The target is a DUF4440 domain-containing protein from an Acidobacteriota bacterium.

Target sequence: MAEAVLDALAASDVERLEALALSETEFRTVVWPELQSSRPERGLPFEYAWGDLHQKSNNALRRLIAGEAGRRYHLLAVEFDGESTAYDTYTVHRESRLSVRGDDGAELQLRLFGSVLERDGEFKLFSYVVD

Starting minibinder sequence: SDEEAERIHEEMLQRNIADFVEMVQDAKRRGIEPPELEASPKDPPMSREMYRRARAILEELDRAAS

Co-folded model of the target and the binder:
């Protein structure tokens, strides 16, 4: 997951970056049904929850592109400083921190995106909002 | 209730608008190209309304600065 984000940033591939985050279909059919926001007693329509997540993620992605597009990093490690939450069909890993080496050889740590969703060995970004 | 859901929606929208407006203003202060103010065809309805309101706010800020 993290290497795919870095590769897309280096290529300035906005469409690829968008594709690495949850789609509306994935959120509607896989993710939201297990979230507390989907409980009928909450009374929150799906469209409001998705609209909010999608727009927050887009805003964060635009910031990421503005700050990092075209830069090339070599990924050294990914760590999750936050708690992981296991749902029935997926797990969410929080507070990602990337250890990278830049083109000048400098090593640094970056926070480029939000929680990572893991399902059946596949990974998606929950959103680009840094947690 | 429907009223509570609409209040939550308006709060979400206002927060997204403020976040986007700040991002545009930060880009201008740093001299980099700000993000586009248009929703894509696949964006949900909240996105289109967010961009419309953000554009109006940014236009007002530009007038106040002139």
């Amino acid at each position: 997951m993290a290497e795919a984000v870095l590769d897309a940033l280096a290529a300035s591939d906005v469409e690829r970056l968008e594709a690495l985050a949850l789609s509306e279909t994935e959120f509607r059919t896989v993710v939201w049904p297990e979230l507390q926001s989907s409980r009928p007693e909450r009374g929150l329509p799906f469209e409001y929850a998705w609209g909010d997540l999608h727009q927050k993620s887009n805003n964060a992605l635009r910031r990421l592109i503005a700050g990092e597009a075209g830069r090339r990093y070599h990924l050294l490690a990914v760590e999750f400083d936050g708690e992981s939450t296991a749902y029935d069909t997926y797990t969410v890993h929080r507070e990602s921190r990337l250890s990278v080496r830049g083109d000048d050889g400098a090593e640094l740590q970056l926070r480029l995106f939000g929680s990572v969703l893991e399902r059946d060995g596949e990974f998606k970004l929950f959103s680009y909002v840094v947690d | 209730s429907d009223e509570e859901a609409e209040r939550i929606h308006e709060e979400m929208l206002q927060r997204n608008i403020a976040d986007f407006v700040e991002m545009v203003q930060d880009a201008k202060r740093r001299g980099i190209e700000p993000p586009e103010l248009e929703a894509s065809p696949k964006d949900p309805p909240m996105s289109r309304e967010m961009y419309r309101r953000a554009r109006a706010i940014l236009e007002e800020l530009d007038r106040a600065a002139s």

All structures and binding outcomes here are computational estimates, and none was measured.

The first mutant carried F20I, in the binder's first helix, and its predicted effect on binding was positive. F20 had rested against the target's N59, whereas the isoleucine lay against Q55, one turn earlier on the same target helix. The binder's D19 now packed against N59, and its M46 traded the target's D52 for Y48. A smaller, branched side chain may have let the helices settle together more comfortably. This mutant became the template, the design on which further edits were made.

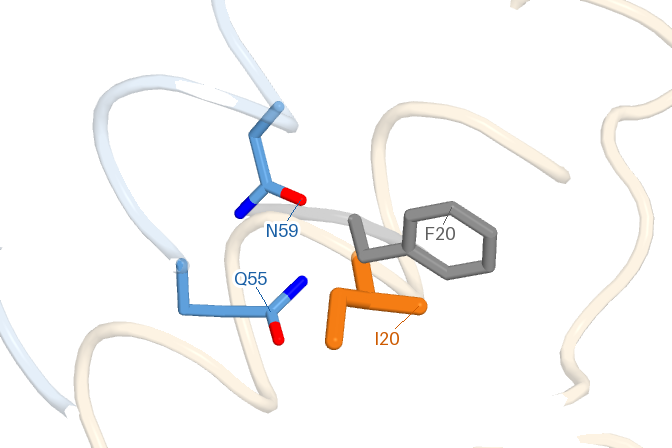
F20I beside target Q55 and N59, with the old side chain in gray, the new one in orange and target residues in blue. Here and below, any dashes link polar atoms that lie close in one sampled model; the text counts only contacts that most of the models share.

Under H9W, M12H and Y51S, predicted binding was far worse. In the template, H9 and M12 on the first helix both leaned on the target's Y48, and M12 also reached its D52. From the second helix, Y51 hydrogen-bonded to the target's Q55, N58 and R62. The mutant could not be placed reliably, so there were no new contacts to read. A serine could hardly span what the tyrosine had, but the changes around Y48 may have mattered as much. None of the edits was kept.

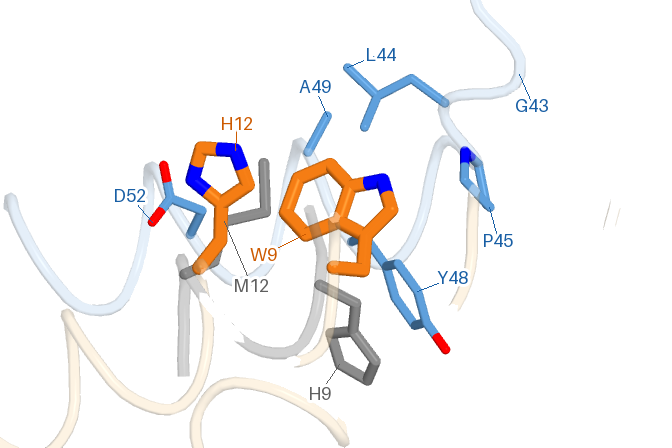
H9W and M12H near target P45, Y48 and D52.

For the mutant with A5K and R52A, computed binding deteriorated sharply. The binder's A5 had only grazed the target's G43, P45 and Y48, and the lysine settled against G43. Binder position 52 made no lasting contact with either side chain. Nearby, the binder's M12 picked up the target's L44, but E6 lost both its hydrogen bond and its packing with Y48. That loss is a plausible cause, although removing the arginine might also have affected the binder's own fold. The template stayed as it was.

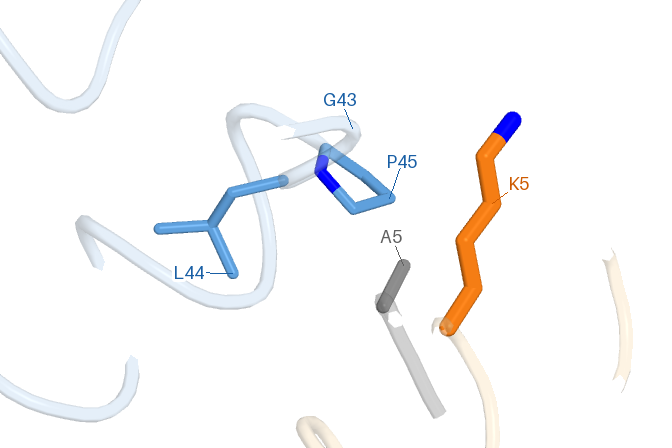
A5K next to target G43, L44 and P45.

Modeling suggested that, upon E36P, M46F and M50T, the binder gained affinity. In the binder's loop, P36 kept the backbone hydrogen bond to the target's R62 and added packing against it. In the second helix, M46 had touched the target's Y48 and G51, while F46 covered G51, D52 and Q55. Glycine leaves an open patch on a helix surface, which an aromatic ring can cover well. T50 replaced the methionine's packing on Q55 with a hydrogen bond.

The binder's Y51 also gained packing against Q55, while I20, M23 and P44 lost theirs against the target's Q55, R62 and G51, respectively. Each edit made chemical sense, but none could be credited separately. All three went into the template.

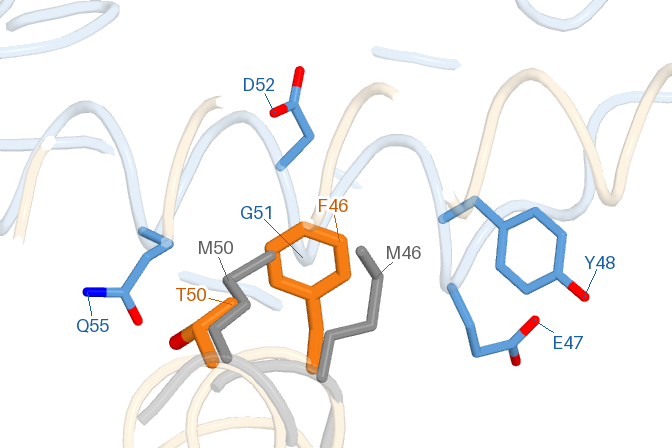
M46F and M50T with target Y48, G51, D52 and Q55.

The predicted effect of H9F, P35E and S47Y was strongly negative. All three positions had been in contact: H9 with the target's Y48, P35 with its R62, and S47 through a hydrogen bond to its Q55. No dependable complex emerged for the mutant. A tyrosine may have been too bulky for the serine's place, and whatever attraction the glutamate offered R62 did not rescue the combination, which was dropped.

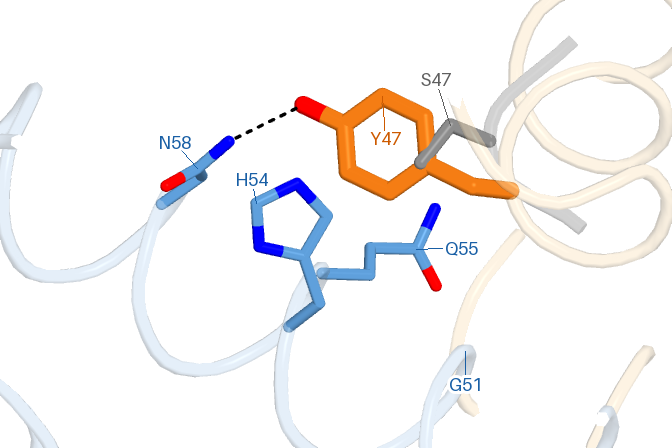
S47Y among target G51, H54, Q55 and N58.

Under E6I alone, modelled binding was worse. The binder's E6 had both hydrogen-bonded to the target's Y48 and packed against it, whereas the isoleucine made no persistent contact with the target. Nothing else shifted, so the simplest reading is that this position benefits from a side chain long enough to reach the tyrosine and polar enough to bond with it. The template kept E6.

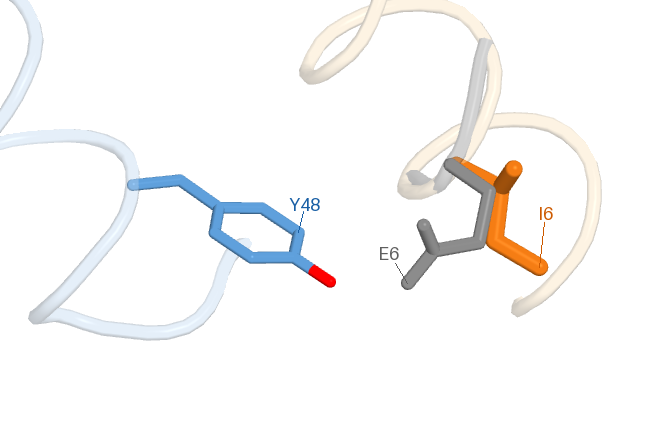
E6I beside target Y48.

For the mutant combining H9R, E38R and F46Y, predicted binding fell steeply. R9 still lay against the target's Y48, and Y46 covered the target's G51, D52 and Q55 just as F46 had. The loop residue E38 had only brushed the target's R62, and R38 found no regular partner. The binder's T50 gained packing on Q55, but E6 and M12 both lost theirs on Y48. The arginine at position 9 may have disturbed its neighbours around that ring, though this mutant alone could not assign the blame. It was set aside.

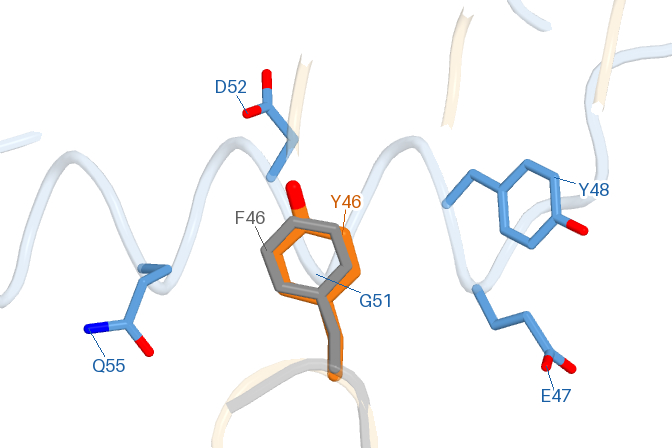
F46Y with target Y48, G51, D52 and Q55.

Modeling suggested that, with M12S and F46Y together, the binder gained affinity. M12 had touched the target's Y48 and D52, and the shorter serine touched only D52. Y46 again preserved the phenylalanine's contacts with the target's G51, D52 and Q55, so the contacts did not explain the gain. Tyrosine was evidently acceptable here, which cast suspicion on H9R or E38R in the previous mutant, unless it works only alongside the smaller residue at position 12. Both edits joined the template.

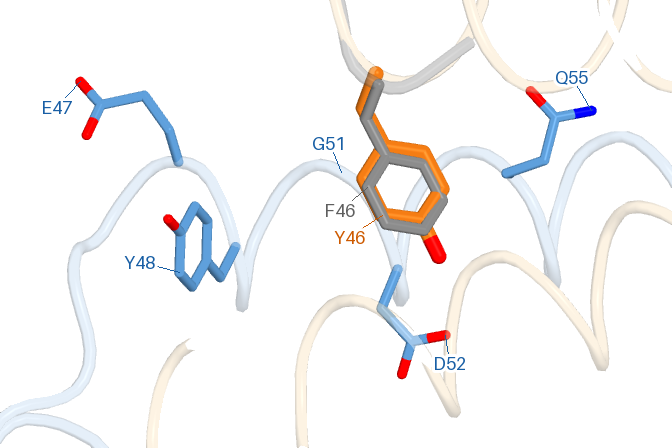
F46Y and the surrounding target residues E47, Y48, G51, D52 and Q55.

The computed effect of Y51S by itself was strongly negative. The binder's Y51 had packed against the target's Q55 and hydrogen-bonded to it, and the serine no longer held on to the target. The changes spread: the binder's N16 lost its hydrogen bond to the backbone of target K56, and P36 came off target R62. There were gains too, as binder S12 exchanged packing for a hydrogen bond with D52, the D19 backbone bonded to R63, and M23 reached R62, but they did not compensate.

The tyrosine probably helps set the position of the whole binder, and it was retained. Its removal may also have been enough to undo the earlier mutant that combined it with H9W and M12H.

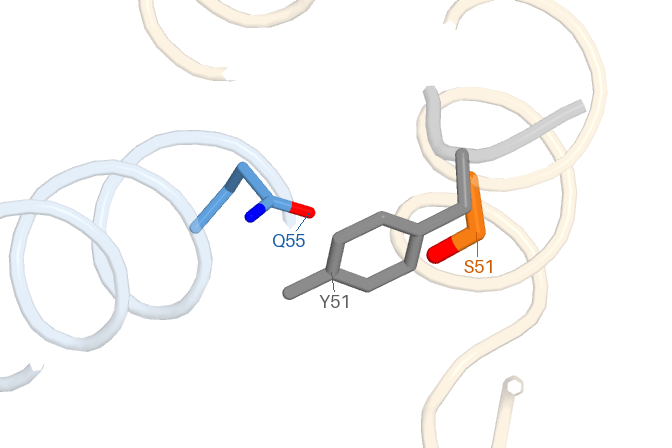
Y51S beside target Q55.

Under H9F, K42E and T50M, binding was predicted to be much worse. H9 had sat against the target's Y48, T50 had hydrogen-bonded to the target's Q55, and the loop residue K42 had no consistent contact. The mutant's position on the target was too uncertain to interpret. Methionine at position 50 had been compatible with a bound structure in earlier templates, while H9F had now appeared twice without one. That made the phenylalanine a suspect without isolating it, and the template was unchanged.

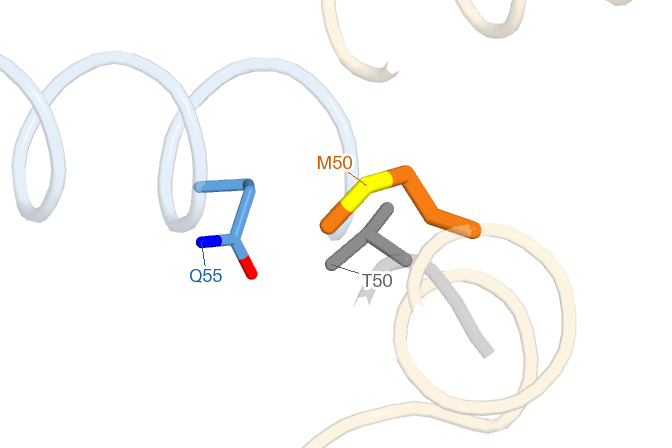
T50M beside target Q55.

For the D43L mutant, modelled binding deteriorated greatly. From the binder's loop, D43 had hydrogen-bonded to the target's H54. Leucine has no side-chain group that can do this, and it found nothing on the target to pack against instead. A new hydrogen bond from binder S12 to target D52, and packing of binder M23 on target R62, did not make up the difference. The aspartate seemed to act as a polar anchor for the loop, and it stayed.

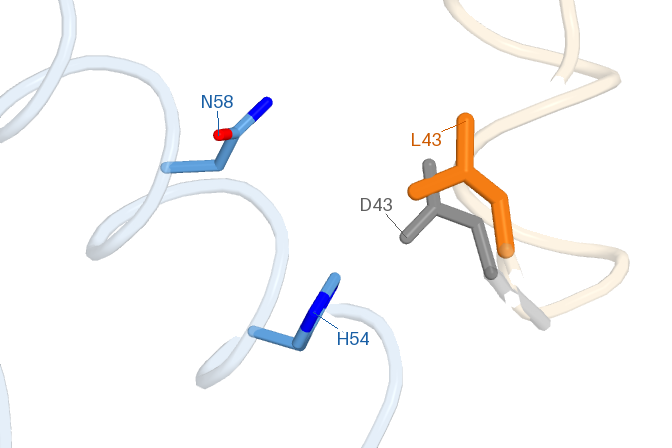
D43L near target H54 and N58.

Modeling suggested that, upon N16D, E22K and Y46R, the binder lost much of its affinity. N16 had hydrogen-bonded to the target's D52 and to the backbone of its K56. D16 gave up both bonds, as expected of a side chain that lacks the amide's donor group. It kept the packing on target Q55 and gained a salt bridge with K56 and a backbone hydrogen bond to N59, but it put a negative charge close to D52.

R46 had the converse problem, pairing with the target's D52 while approaching the positive K56, and it lost the tyrosine's contact with Q55. K22 gave up a marginal contact with target R63, and among other shifts the binder's E6 stopped packing on Y48. With opposite charges a turn apart on the target, a charged residue drawn to one probably risks repulsion from the other. These edits were discarded.

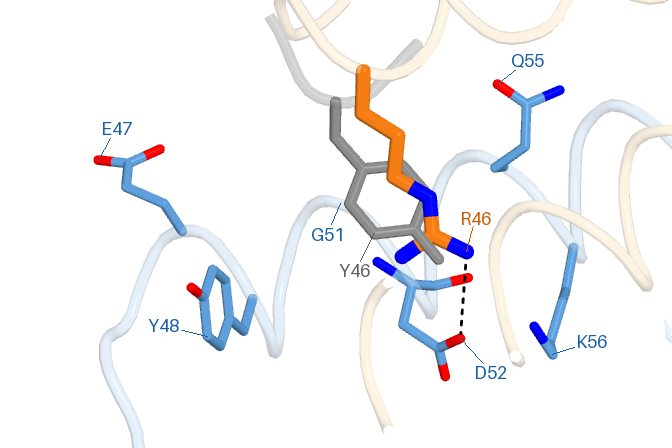
Y46R with target G51, D52, Q55 and K56.

The expected effect of M23H with D43Y was strongly negative. The binder's M23 had lain across the target's N59 and R63, and D43 had supplied the hydrogen bond to its H54. The calculation gave no trustworthy arrangement for the mutant. As with leucine, losing the aspartate could have been sufficient, so the cost of swapping a flexible methionine for a histidine remained unknown. Neither edit was carried forward.

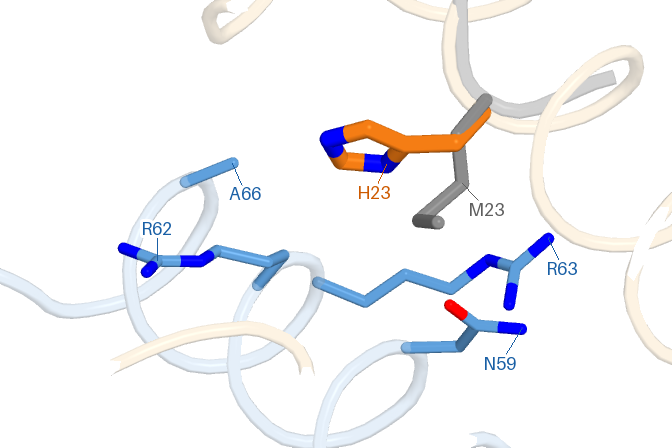
M23H laid onto the template's pose, near target N59, R62 and R63.

Under D19M, P44H and Y46R, computed binding was far worse. In the template, D19 packed against and hydrogen-bonded to the target's N59 and formed a salt bridge with its R63. P44 nestled against the target's W50 and H54, and Y46 covered the patch around its G51. With no credible bound structure, the individual effects could not be traced, but the edits had removed a charge pair, a rigid loop residue and an aromatic ring at once. The template stood.

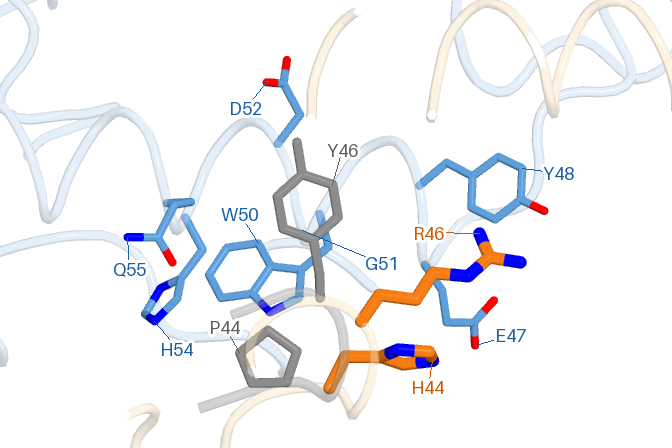
Y46R and P44H laid onto the template's pose, with target W50, G51, D52, H54 and Q55.

For the mutant with H9F, D19Q and P36D, predicted binding weakened severely. Q19 kept a hydrogen bond to the target's N59 but lost the packing there and, being neutral, the salt bridge with R63. D36 hardly reached the target's R62 despite its complementary charge, whereas the proline had packed against it. F9 still touched the target's Y48, yet the binder's E6 lost both of its contacts with that residue, echoing the loosening seen in the mutant containing H9R. Binder Y51 also lost its packing on Q55, while S12 gained a hydrogen bond to D52. Several losses probably added up, and the edits were not kept.

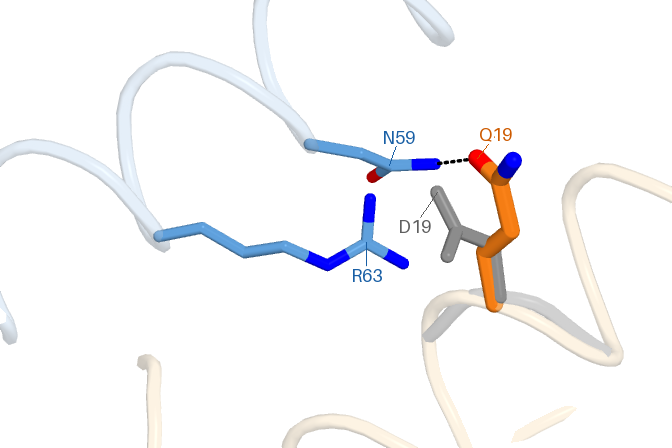
D19Q beside target N59 and R63.

Modeling suggested that, upon I20K alone, the binder lost a great deal of affinity. In this template I20 only skimmed the target's Q55 and N59, yet the lysine mutant could not be seated with any certainty. The loss of such light contacts would hardly explain that. Both phenylalanine and isoleucine had supported a bound structure, so the position probably needs a nonpolar side chain, either because it is partly buried at the interface or because it supports the binder's own core. I20 remained.

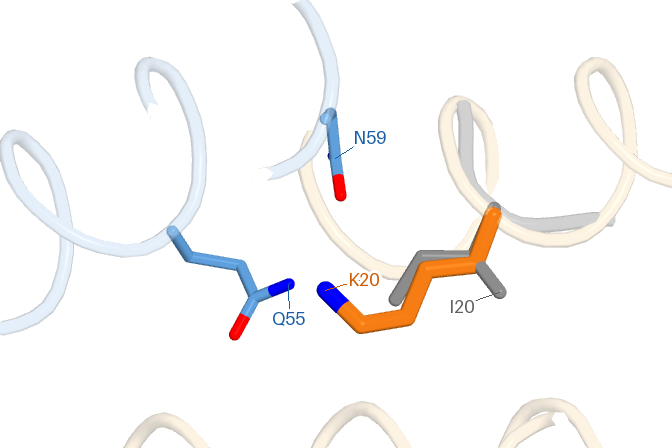
I20K laid onto the template's pose, beside target Q55 and N59.

The predicted effect of H9K, N16T and M23T was strongly negative. These positions ran along the binder's first helix, with H9 against the target's Y48, N16 engaging its D52, Q55 and K56, and M23 against its N59 and R63. The mutant yielded no well-defined complex. Threonine has less reach than either asparagine or methionine and is not especially favourable in a helix, so both contact and fold may have suffered, but the lysine's part could not be separated out. The template was left alone.

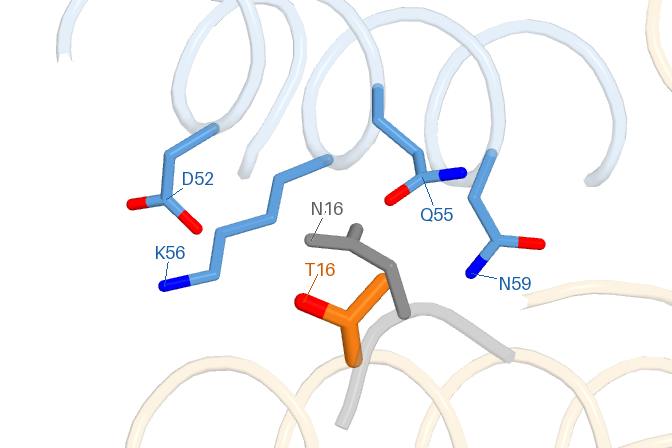
N16T among target D52, Q55, K56 and N59.

The best design overall was therefore the template carrying M12S, F20I, E36P, M46Y (by way of phenylalanine) and M50T. It was predicted to bind far better than the starting design, and its interface was modelled with confidence.

Final sequence: SDEEAERIHEESLQRNIADIVEMVQDAKRRGIEPPPLEASPKDPPYSRETYRRARAILEELDRAAS

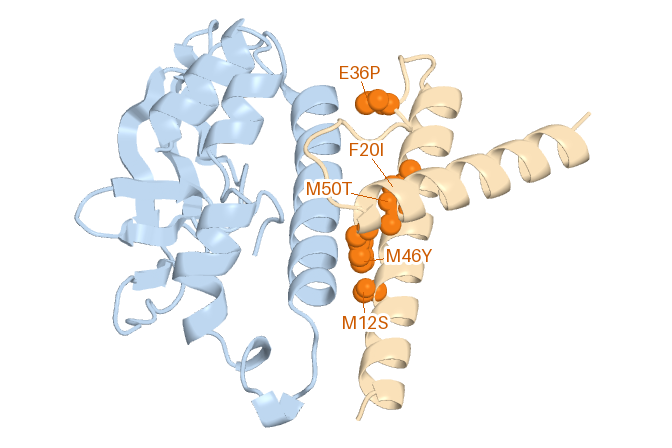
The final complex, with the target in pale blue, the binder in pale orange and the side chains that differ from the start as orange spheres.

The predictions favor a binder that follows the target helix from Y48 to R63 and matches its largely polar surface. At the centre, they favor an aromatic ring at binder position 46 over the target's G51, and a neutral amide at position 16 bonding to the target's D52 and K56 backbone. Binder S47, T50 and Y51 surround the target's Q55 with hydroxyl groups, and the evidence is most direct for the tyrosine. At one end, binder E6 and H9 hold the target's Y48, with a small serine accepted at position 12. At the other, an acidic D19 and a flexible, nonpolar M23 meet the target's N59 and R63, with isoleucine preferred at position 20. The binder's loop contributes prolines at 35, 36 and 44 for packing, and D43 for the hydrogen bond to target H54.

The single edits argue against lysine at binder position 20, against shrinking Y51, and against replacing the carboxylates of E6 or D43 with hydrocarbon. Less directly, the combined edits argue against replacing H9, neutralizing D19, or placing new charges between the target's D52 and K56.